Mutating a nanobody against a helix-turn-helix domain protein

The target is a helix-turn-helix domain protein from Gloeothece verrucosa.

Target sequence: MLLPIMTKDLRFICNLKQILEEKNLNQSELHRKSGVSMTTIRNLTSGAILERIDRGSTAKLLEALDCSFDQLYKIEWLEIED

Starting nanobody, numbered sequentially along the chain: EVQLQASGGGLVQPGGSLRLSCAASGIRGSIILMSWYRQAPGKQREVVATIFAGGSTLYQDSVEGRFTISRDMAKNTVYLQMNSLKPEDTAVYFCNAFSLDDAIEWYWGQGTQVTVSS

Folding the sequences together gives this model.
């Protein structure tokens, strides 16, 4: 029986939901404060595992939330398909 | 033009140490993180360690406690201190950088060979 071959690489998990809760901000307030679209904010609060992140929205969120990149994104080494 | 140049590899006996360095030039934006990857013969490239602009670090379980990533912010240079080296650490080591500039880019350097053998 062959075991699957898995590799690991960096994936991004956005902490935006937790940050909003800590700062007592809702998604609409963040949209207005940051200029980031509601669609993007909803996706980033969904817990999705991201292969890529968007520079423009990330920069706007970091500024609006006054947080560092590593506070906004958790990076994990996750097993990925070859 | 962006260039990342990894250096410091070599041949070392098991239990030995090496210090890798990687200097980044030509990056126009803020460097968000820099990482070391390695690729052993016949295997896929894997991430070894990451350092963020805020100073936090992340290590692969197999190297934690033995390898230390650090940086010199003034020189846009990342280092990997590798202690207690084992034959399974044998690989080409690459650095990369992730930057917030006009494009979101992972910039890759040329690798440096690390060989751990008696």
């Amino acid at each position: 029986m062959l075991l699957p071959i898995m590799t690991k690489d960096l994936r991004f998990i956005c902490n935006l939901k937790q940050i909003l809760e800590e700062k007592n901000l809702n998604q609409s307030e963040l949209h207005r404060k940051s200029g980031v679209s509601m669609t993007t904010i909803r996706n980033l609060t969904s817990g999705a595992i991201l292969e890529r992140i968007d520079r423009g929205s990330t920069a706007k969120l970091l500024e609006a939330l006054d947080c560092s990149f590593d506070q906004l994104y958790k990076i994990e080494w996750l097993e990925i398909e070859d | 033009e962006v260039q990342l140049q990894a250096s410091g590899g070599g041949l070392v006996q098991p239990g030995g140490s090496l210090r890798l360095s990687c200097a980044a030039s030509g990056i126009r934006g803020s460097i968000i993180l820099m990482s070391w990857y390695r690729q052993a013969p016949g295997k896929q490239r894997e991430v070894v360690a990451t350092i963020f602009a805020g100073g936090s670090t992340l290590y692969q379980d197999s190297v934690e406690g033995r390898f230390t990533i650090s940086r010199d912010m003034a020189k846009n240079t990342v280092y990997l201190q590798m202690n207690s080296l084992k034959p399974e650490d044998t690989a080409v080591y690459f650095c990369n950088a992730f930057s917030l500039d006009d494009a979101i880019e992972w910039y890759w350097g040329q690798g440096t060979q690390v060989t751990v053998s008696s």

Every structure here, and every verdict on whether binding rises, falls or holds, is computed rather than measured.

Step 1. Would S56V/F98I/D101G be predicted to help or hurt the interaction with the target? Result: Hurt. The nanobody loses a hydroxyl in CDR2, and an aromatic ring and a negative charge in CDR3. Neither the variant nor the starting design settles into a reliable pose, so contacts cannot explain the decline. The starting design remains the running best.

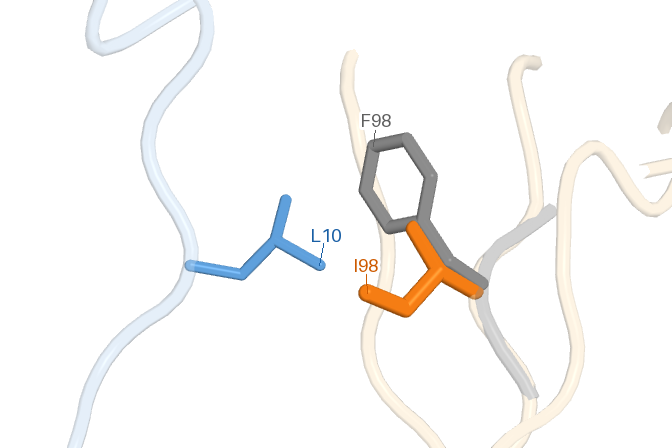
F98I near target Leu10, with the old side chain gray, the new one orange and target residues blue. Dashes in these pictures mark polar contacts in a single prediction; the discussion ignores those that don't recur across predictions.

Step 2. Is the modelled interaction likely to be reinforced by I32L/F52Y? Result: No, likely left about as is. Both mutations are conservative, shifting a branch point in CDR1 and adding a hydroxyl to a ring in CDR2. There is still no dependable placement on the target, and neither mutation is kept.

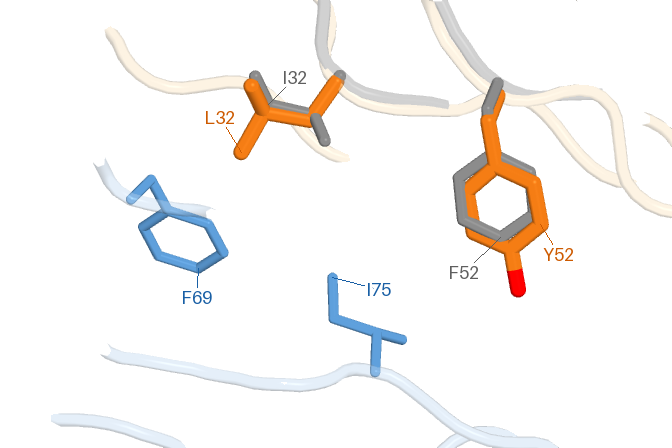
F52Y and I32L, shown with target Phe69 and Ile75.

Step 3. If Y59L/I104L were made, would predicted binding suffer? Result: No, it would actually improve. A credible pose now emerges. Leu104 in CDR3 rests against the target's helical residues Arg55, Thr58 and Phe69, while Leu59 in CDR2 only grazes target Trp77. Leucine branches farther from the backbone than isoleucine, which may suit that surface, though the two mutations cannot be separated here. Both enter the running best.

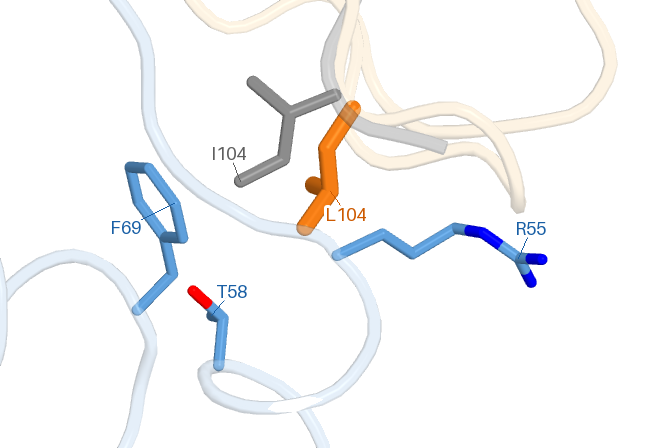
I104L beside target Arg55, Thr58 and Phe69.

Step 4. Is the L33S/T50I variant predicted to bind better, worse or the same as the running best? Result: Far worse. In the running best, Leu33 of CDR1 lies against target Leu10 and Ile75, and Thr50 of CDR2 both touches target Trp77 and hydrogen-bonds to it. Serine offers little nonpolar surface and isoleucine has no hydroxyl, so either could account for the variant's loss of a clear pose. Both are dropped.

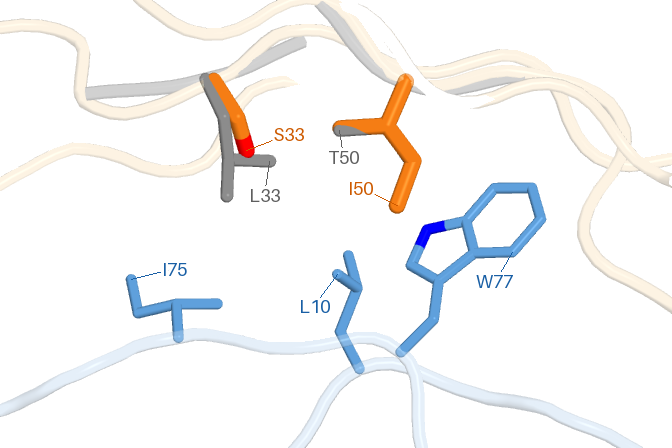
T50I and L33S, shown with target Leu10, Ile75 and Trp77.

Step 5. Does L58K/L59Y weaken or strengthen the nanobody's computed grip? Result: Weakens it. Beforehand, CDR2's Leu58 leans on target Trp77 and Leu59 just brushes it; afterwards, the pose is uncertain. One mutation puts a charge beside the target's ring and the other restores the bulkier starting tyrosine. This step alone cannot say which matters, and the running best stands.

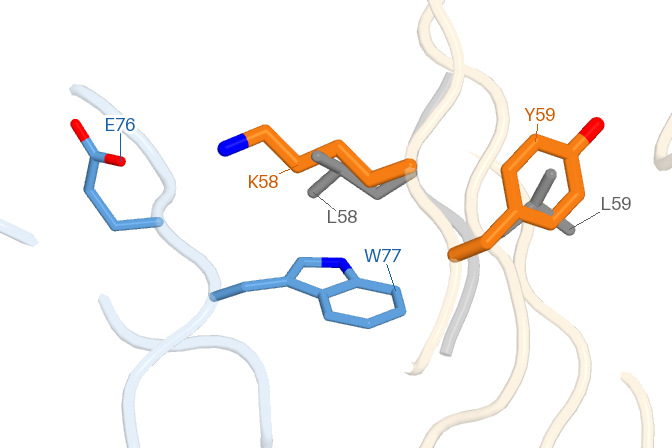
L58K and L59Y near target Glu76 and Trp77.

Step 6. Does L100I/L104N sacrifice predicted binding strength? Result: Yes, strength is sacrificed. Both CDR3 leucines touch target Phe69, and Leu104 also reaches Arg55 and Thr58. The variant has no trustworthy pose. A polar asparagine is plausibly a poor partner for that ring, and isoleucine's different shape may also fit less well. The leucines stay.

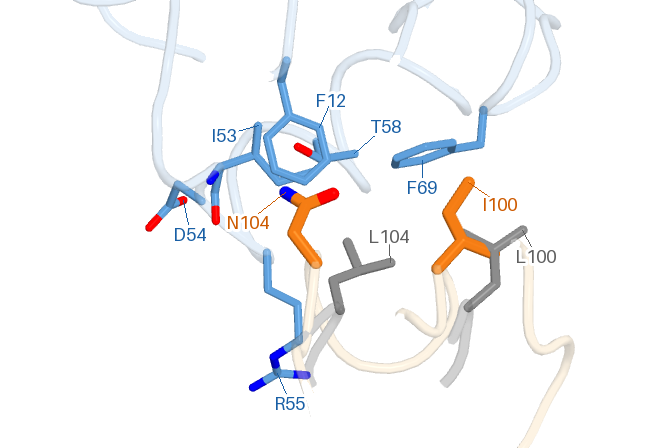
L104N and L100I among target Phe12, Ile53, Arg55, Thr58 and Phe69.

Step 7. Would F98Y/E105M be expected to help or hurt the interaction? Result: Hurt. In CDR3, Phe98 nestles among target Phe12, Phe69 and Ile75, whereas Glu105 makes no lasting contact. With both mutated, the pose becomes unreliable. A hydroxyl pushed into a nonpolar cluster is the likelier cause, though E105M is not cleared. Neither is adopted.

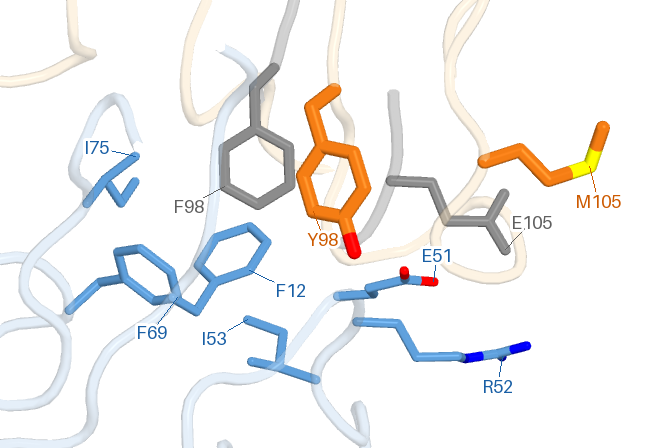
F98Y and E105M, with nearby target residues including Phe12, Phe69 and Ile75.

Step 8. Is the predicted interaction likely to be reinforced by I32L/W106F? Result: Yes, likely reinforced. The partners stay the same: Leu32 meets target Phe69 as isoleucine did, and CDR3's Phe106 covers target Leu10 and Phe12 as tryptophan did. Nearby, the nanobody's Leu104 gains contact with target Ile53. A smaller ring or a reshaped aliphatic side chain may let the loops sit more snugly. Both mutations are carried forward.

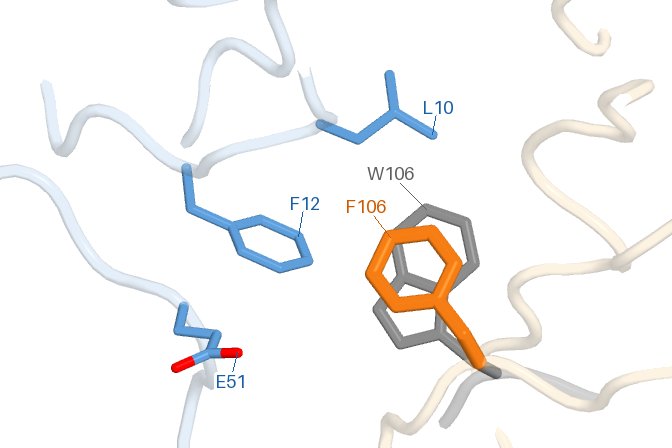
W106F beside target Leu10, Phe12 and Glu51.

Step 9. If R28T/F52Y/A103D were made, would modelled binding suffer? Result: No, it would improve. Where Phe52 simply lay against target Ile75, Tyr52 hydrogen-bonds to that residue's backbone. Asp103 in CDR3 comes lightly against target Arg55, an opposite charge, where alanine had no steady partner. CDR1 position 28 stays out of contact, and Leu104 picks up target Phe69, as in step 3. The hydrogen bond is a plausible contributor, but credit belongs to the trio, which joins the running best.

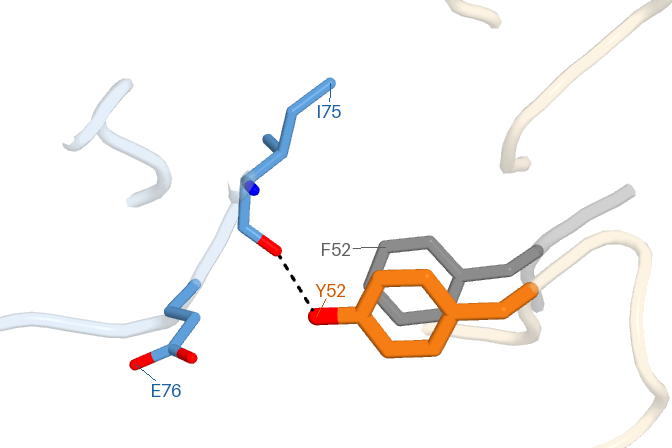
F52Y next to target Ile75 and Glu76.

Step 10. Is the L32R/F98H/L104Y variant expected to bind better, worse or the same as the running best? Result: Far worse. All three original side chains converge on target Phe69, with Phe98 also touching Phe12 and Ile75, and Leu104 touching Ile53, Arg55 and Thr58. A charge, a polar ring and a bulky phenol probably disrupt this largely nonpolar patch, and no convincing pose survives. All are discarded.

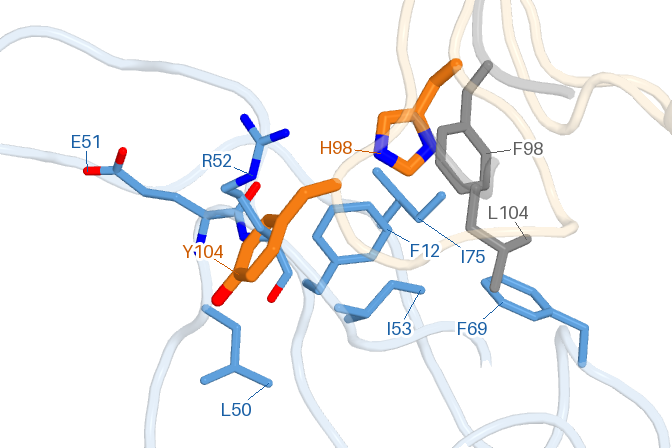
L104Y and F98H among target residues including Phe12, Ile53, Phe69 and Ile75.

Step 11. Does S30I/L100F weaken or strengthen the predicted grip? Result: Weakens it greatly. Position 30 in CDR1 has no steady contact as either residue. Phe100 still touches target Phe69, as leucine did, but the nanobody's Leu104 loses its own contact with that ring. The larger side chain may be crowding out its neighbour. The running best is unchanged.

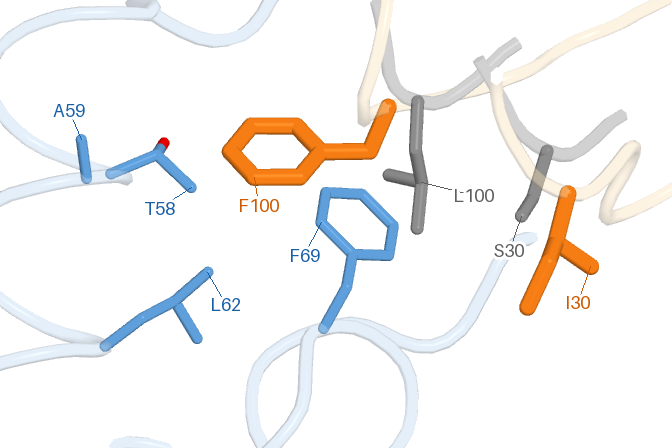
L100F and S30I, shown with target Thr58, Ala59, Leu62 and Phe69.

Step 12. Does L32I/F98W sacrifice computed binding strength? Result: Yes, a great deal of it. Leu32 and Phe98 share target Phe69, and the variant can no longer be placed with confidence. Ile32 was compatible with a pose in step 3, so suspicion falls more on tryptophan, which may be too big for the space among target Phe12, Phe69 and Ile75. Neither mutation is kept.

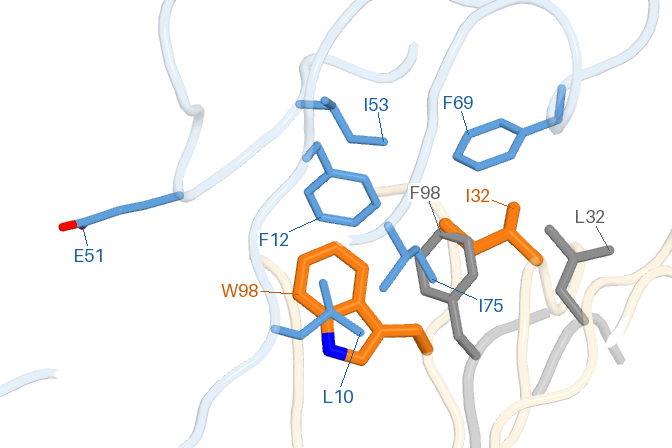
F98W and L32I, with surrounding target residues including Phe12, Phe69 and Ile75.

Step 13. Would S30I/G54D help or hurt the modelled interaction? Result: Neither, really. Position 30 and CDR2 position 54 have no steady target partner before or after. Framework Tyr37 gains contact with target Leu10, and framework Val47 gains packing and a backbone hydrogen bond with target Lys8, yet without a net benefit. Since S30I is tolerated here, L100F looks the likelier cause of the loss in step 11. The running best stays.

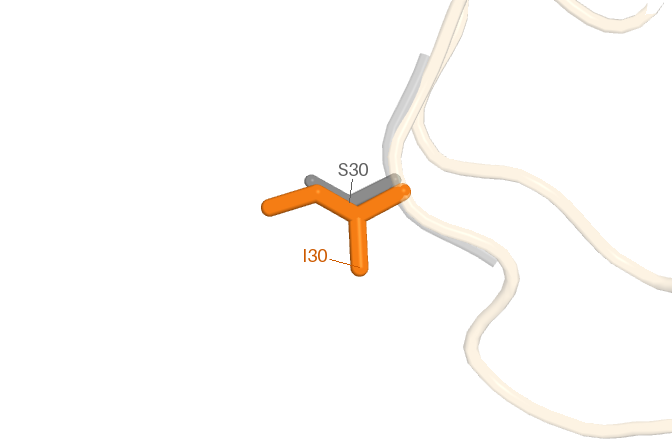
S30I, with no target residue close enough to be drawn.

Step 14. Is the predicted interaction likely to be reinforced by L58Y/D102S? Result: No, likely badly undermined. In the running best, Leu58 rests on target Trp77, and the backbone of CDR3's Asp102 hydrogen-bonds to target Arg55. The variant lacks a reliable pose. Tyrosine may be too bulky beside Trp77. Serine retains the backbone groups, but may alter the loop's shape and removes a negative charge near the arginine. Both are set aside.

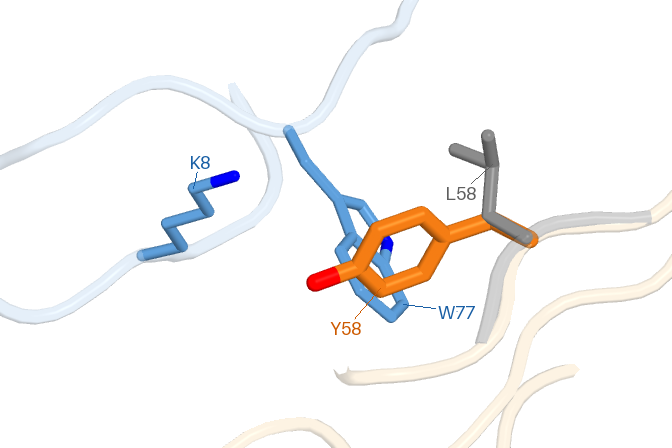
L58Y near target Lys8 and Trp77.

Step 15. If L58K/S99A were made, would computed binding suffer? Result: No, it would improve. Lys58 keeps leucine's contact with target Trp77, probably through its long hydrocarbon stem, while CDR3 position 99 remains without a steady partner. Val47 gains a backbone hydrogen bond to target Lys8 and packs against Lys8 and Asp9. Similar contacts brought no benefit in step 13, so they do not fully explain the gain. Lysine's acceptance here suggests that L59Y was the trouble in step 5, although the background differs. Both mutations are carried forward.

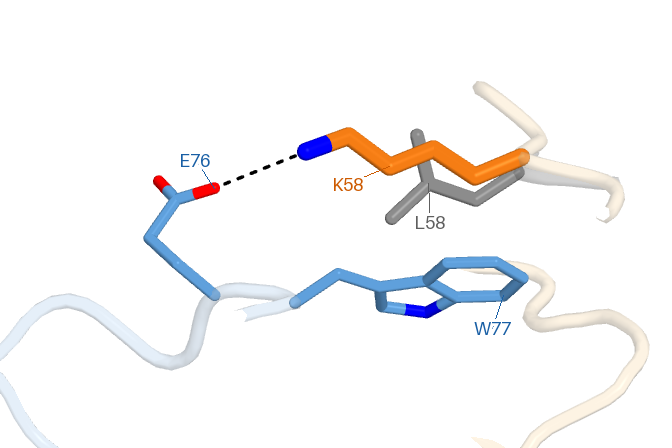
L58K beside target Glu76 and Trp77.

Step 16. Is the G54S/L104I variant predicted to bind better, worse or the same as the running best? Result: Worse. Position 54 again makes no lasting contact. Compared with leucine, Ile104 keeps target Ile53 and adds Arg55, but lets go of Thr58 and Phe69. This agrees with step 3 in suggesting that leucine's shape reaches Phe69 better, though G54S may contribute. Neither is retained.

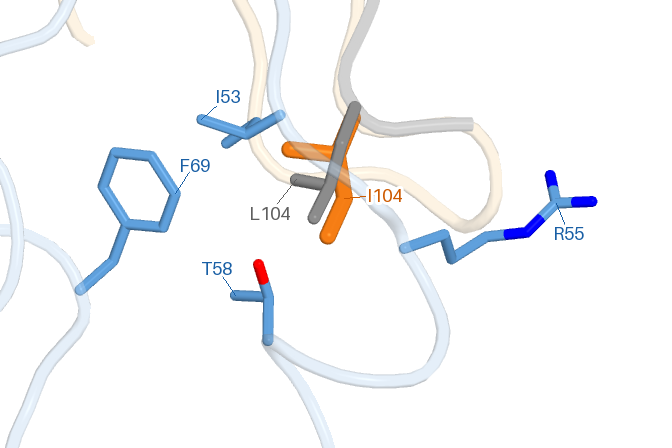
L104I among target Ile53, Arg55, Thr58 and Phe69.

The best design overall is the one from step 15, carrying R28T/I32L/F52Y/L58K/Y59L/S99A/A103D/I104L/W106F. It is predicted to bind far better than the start, and its modelled interface is confident.

Final sequence: EVQLQASGGGLVQPGGSLRLSCAASGITGSILLMSWYRQAPGKQREVVATIYAGGSTKLQDSVEGRFTISRDMAKNTVYLQMNSLKPEDTAVYFCNAFALDDDLEFYWGQGTQVTVSS

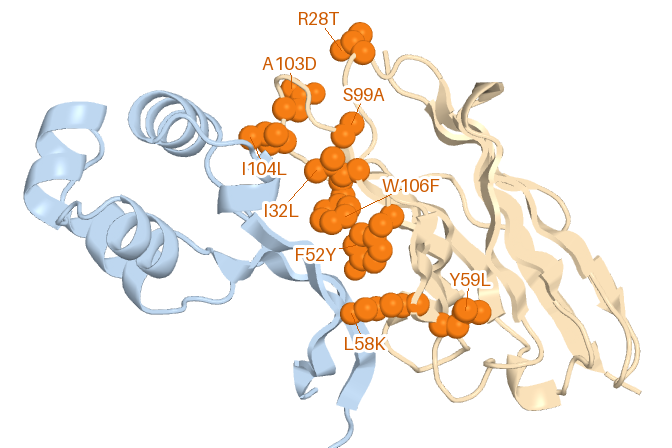
The whole final complex, with the target pale blue, the nanobody pale orange and side chains that differ from the start as orange spheres.

What, then, does this target want? The predictions favor nonpolar side chains of well-matched size around target Phe69. The nanobody supplies leucines at 32, 100 and 104, with Phe98 bridging that ring to target Phe12 and Ile75. Phe106 covers target Leu10 and Phe12, and Leu33 meets Ile75.

Around this core, the predictions favor hydroxyl-bearing residues: Thr50 hydrogen-bonds to target Trp77, and Tyr52 to the backbone of Ile75. Position 58 accepts leucine or lysine against Trp77, and the backbone of Asp102 engages target Arg55. The framework contributes too. Val47 pairs with the backbone of target Lys8, Tyr37 hydrogen-bonds to Asp9, Gln60 touches Lys8 and Trp77, and Gln44 reaches Asp82.

The predictions disfavor polar or charged replacements in the nonpolar core, any of the tested substitutes for Phe98 or Leu104, and aromatic rings at 58 or 100. Because mutations always came in groups, these warnings are inferences, best supported at 98 and 104, where several different replacements each accompany a predicted loss.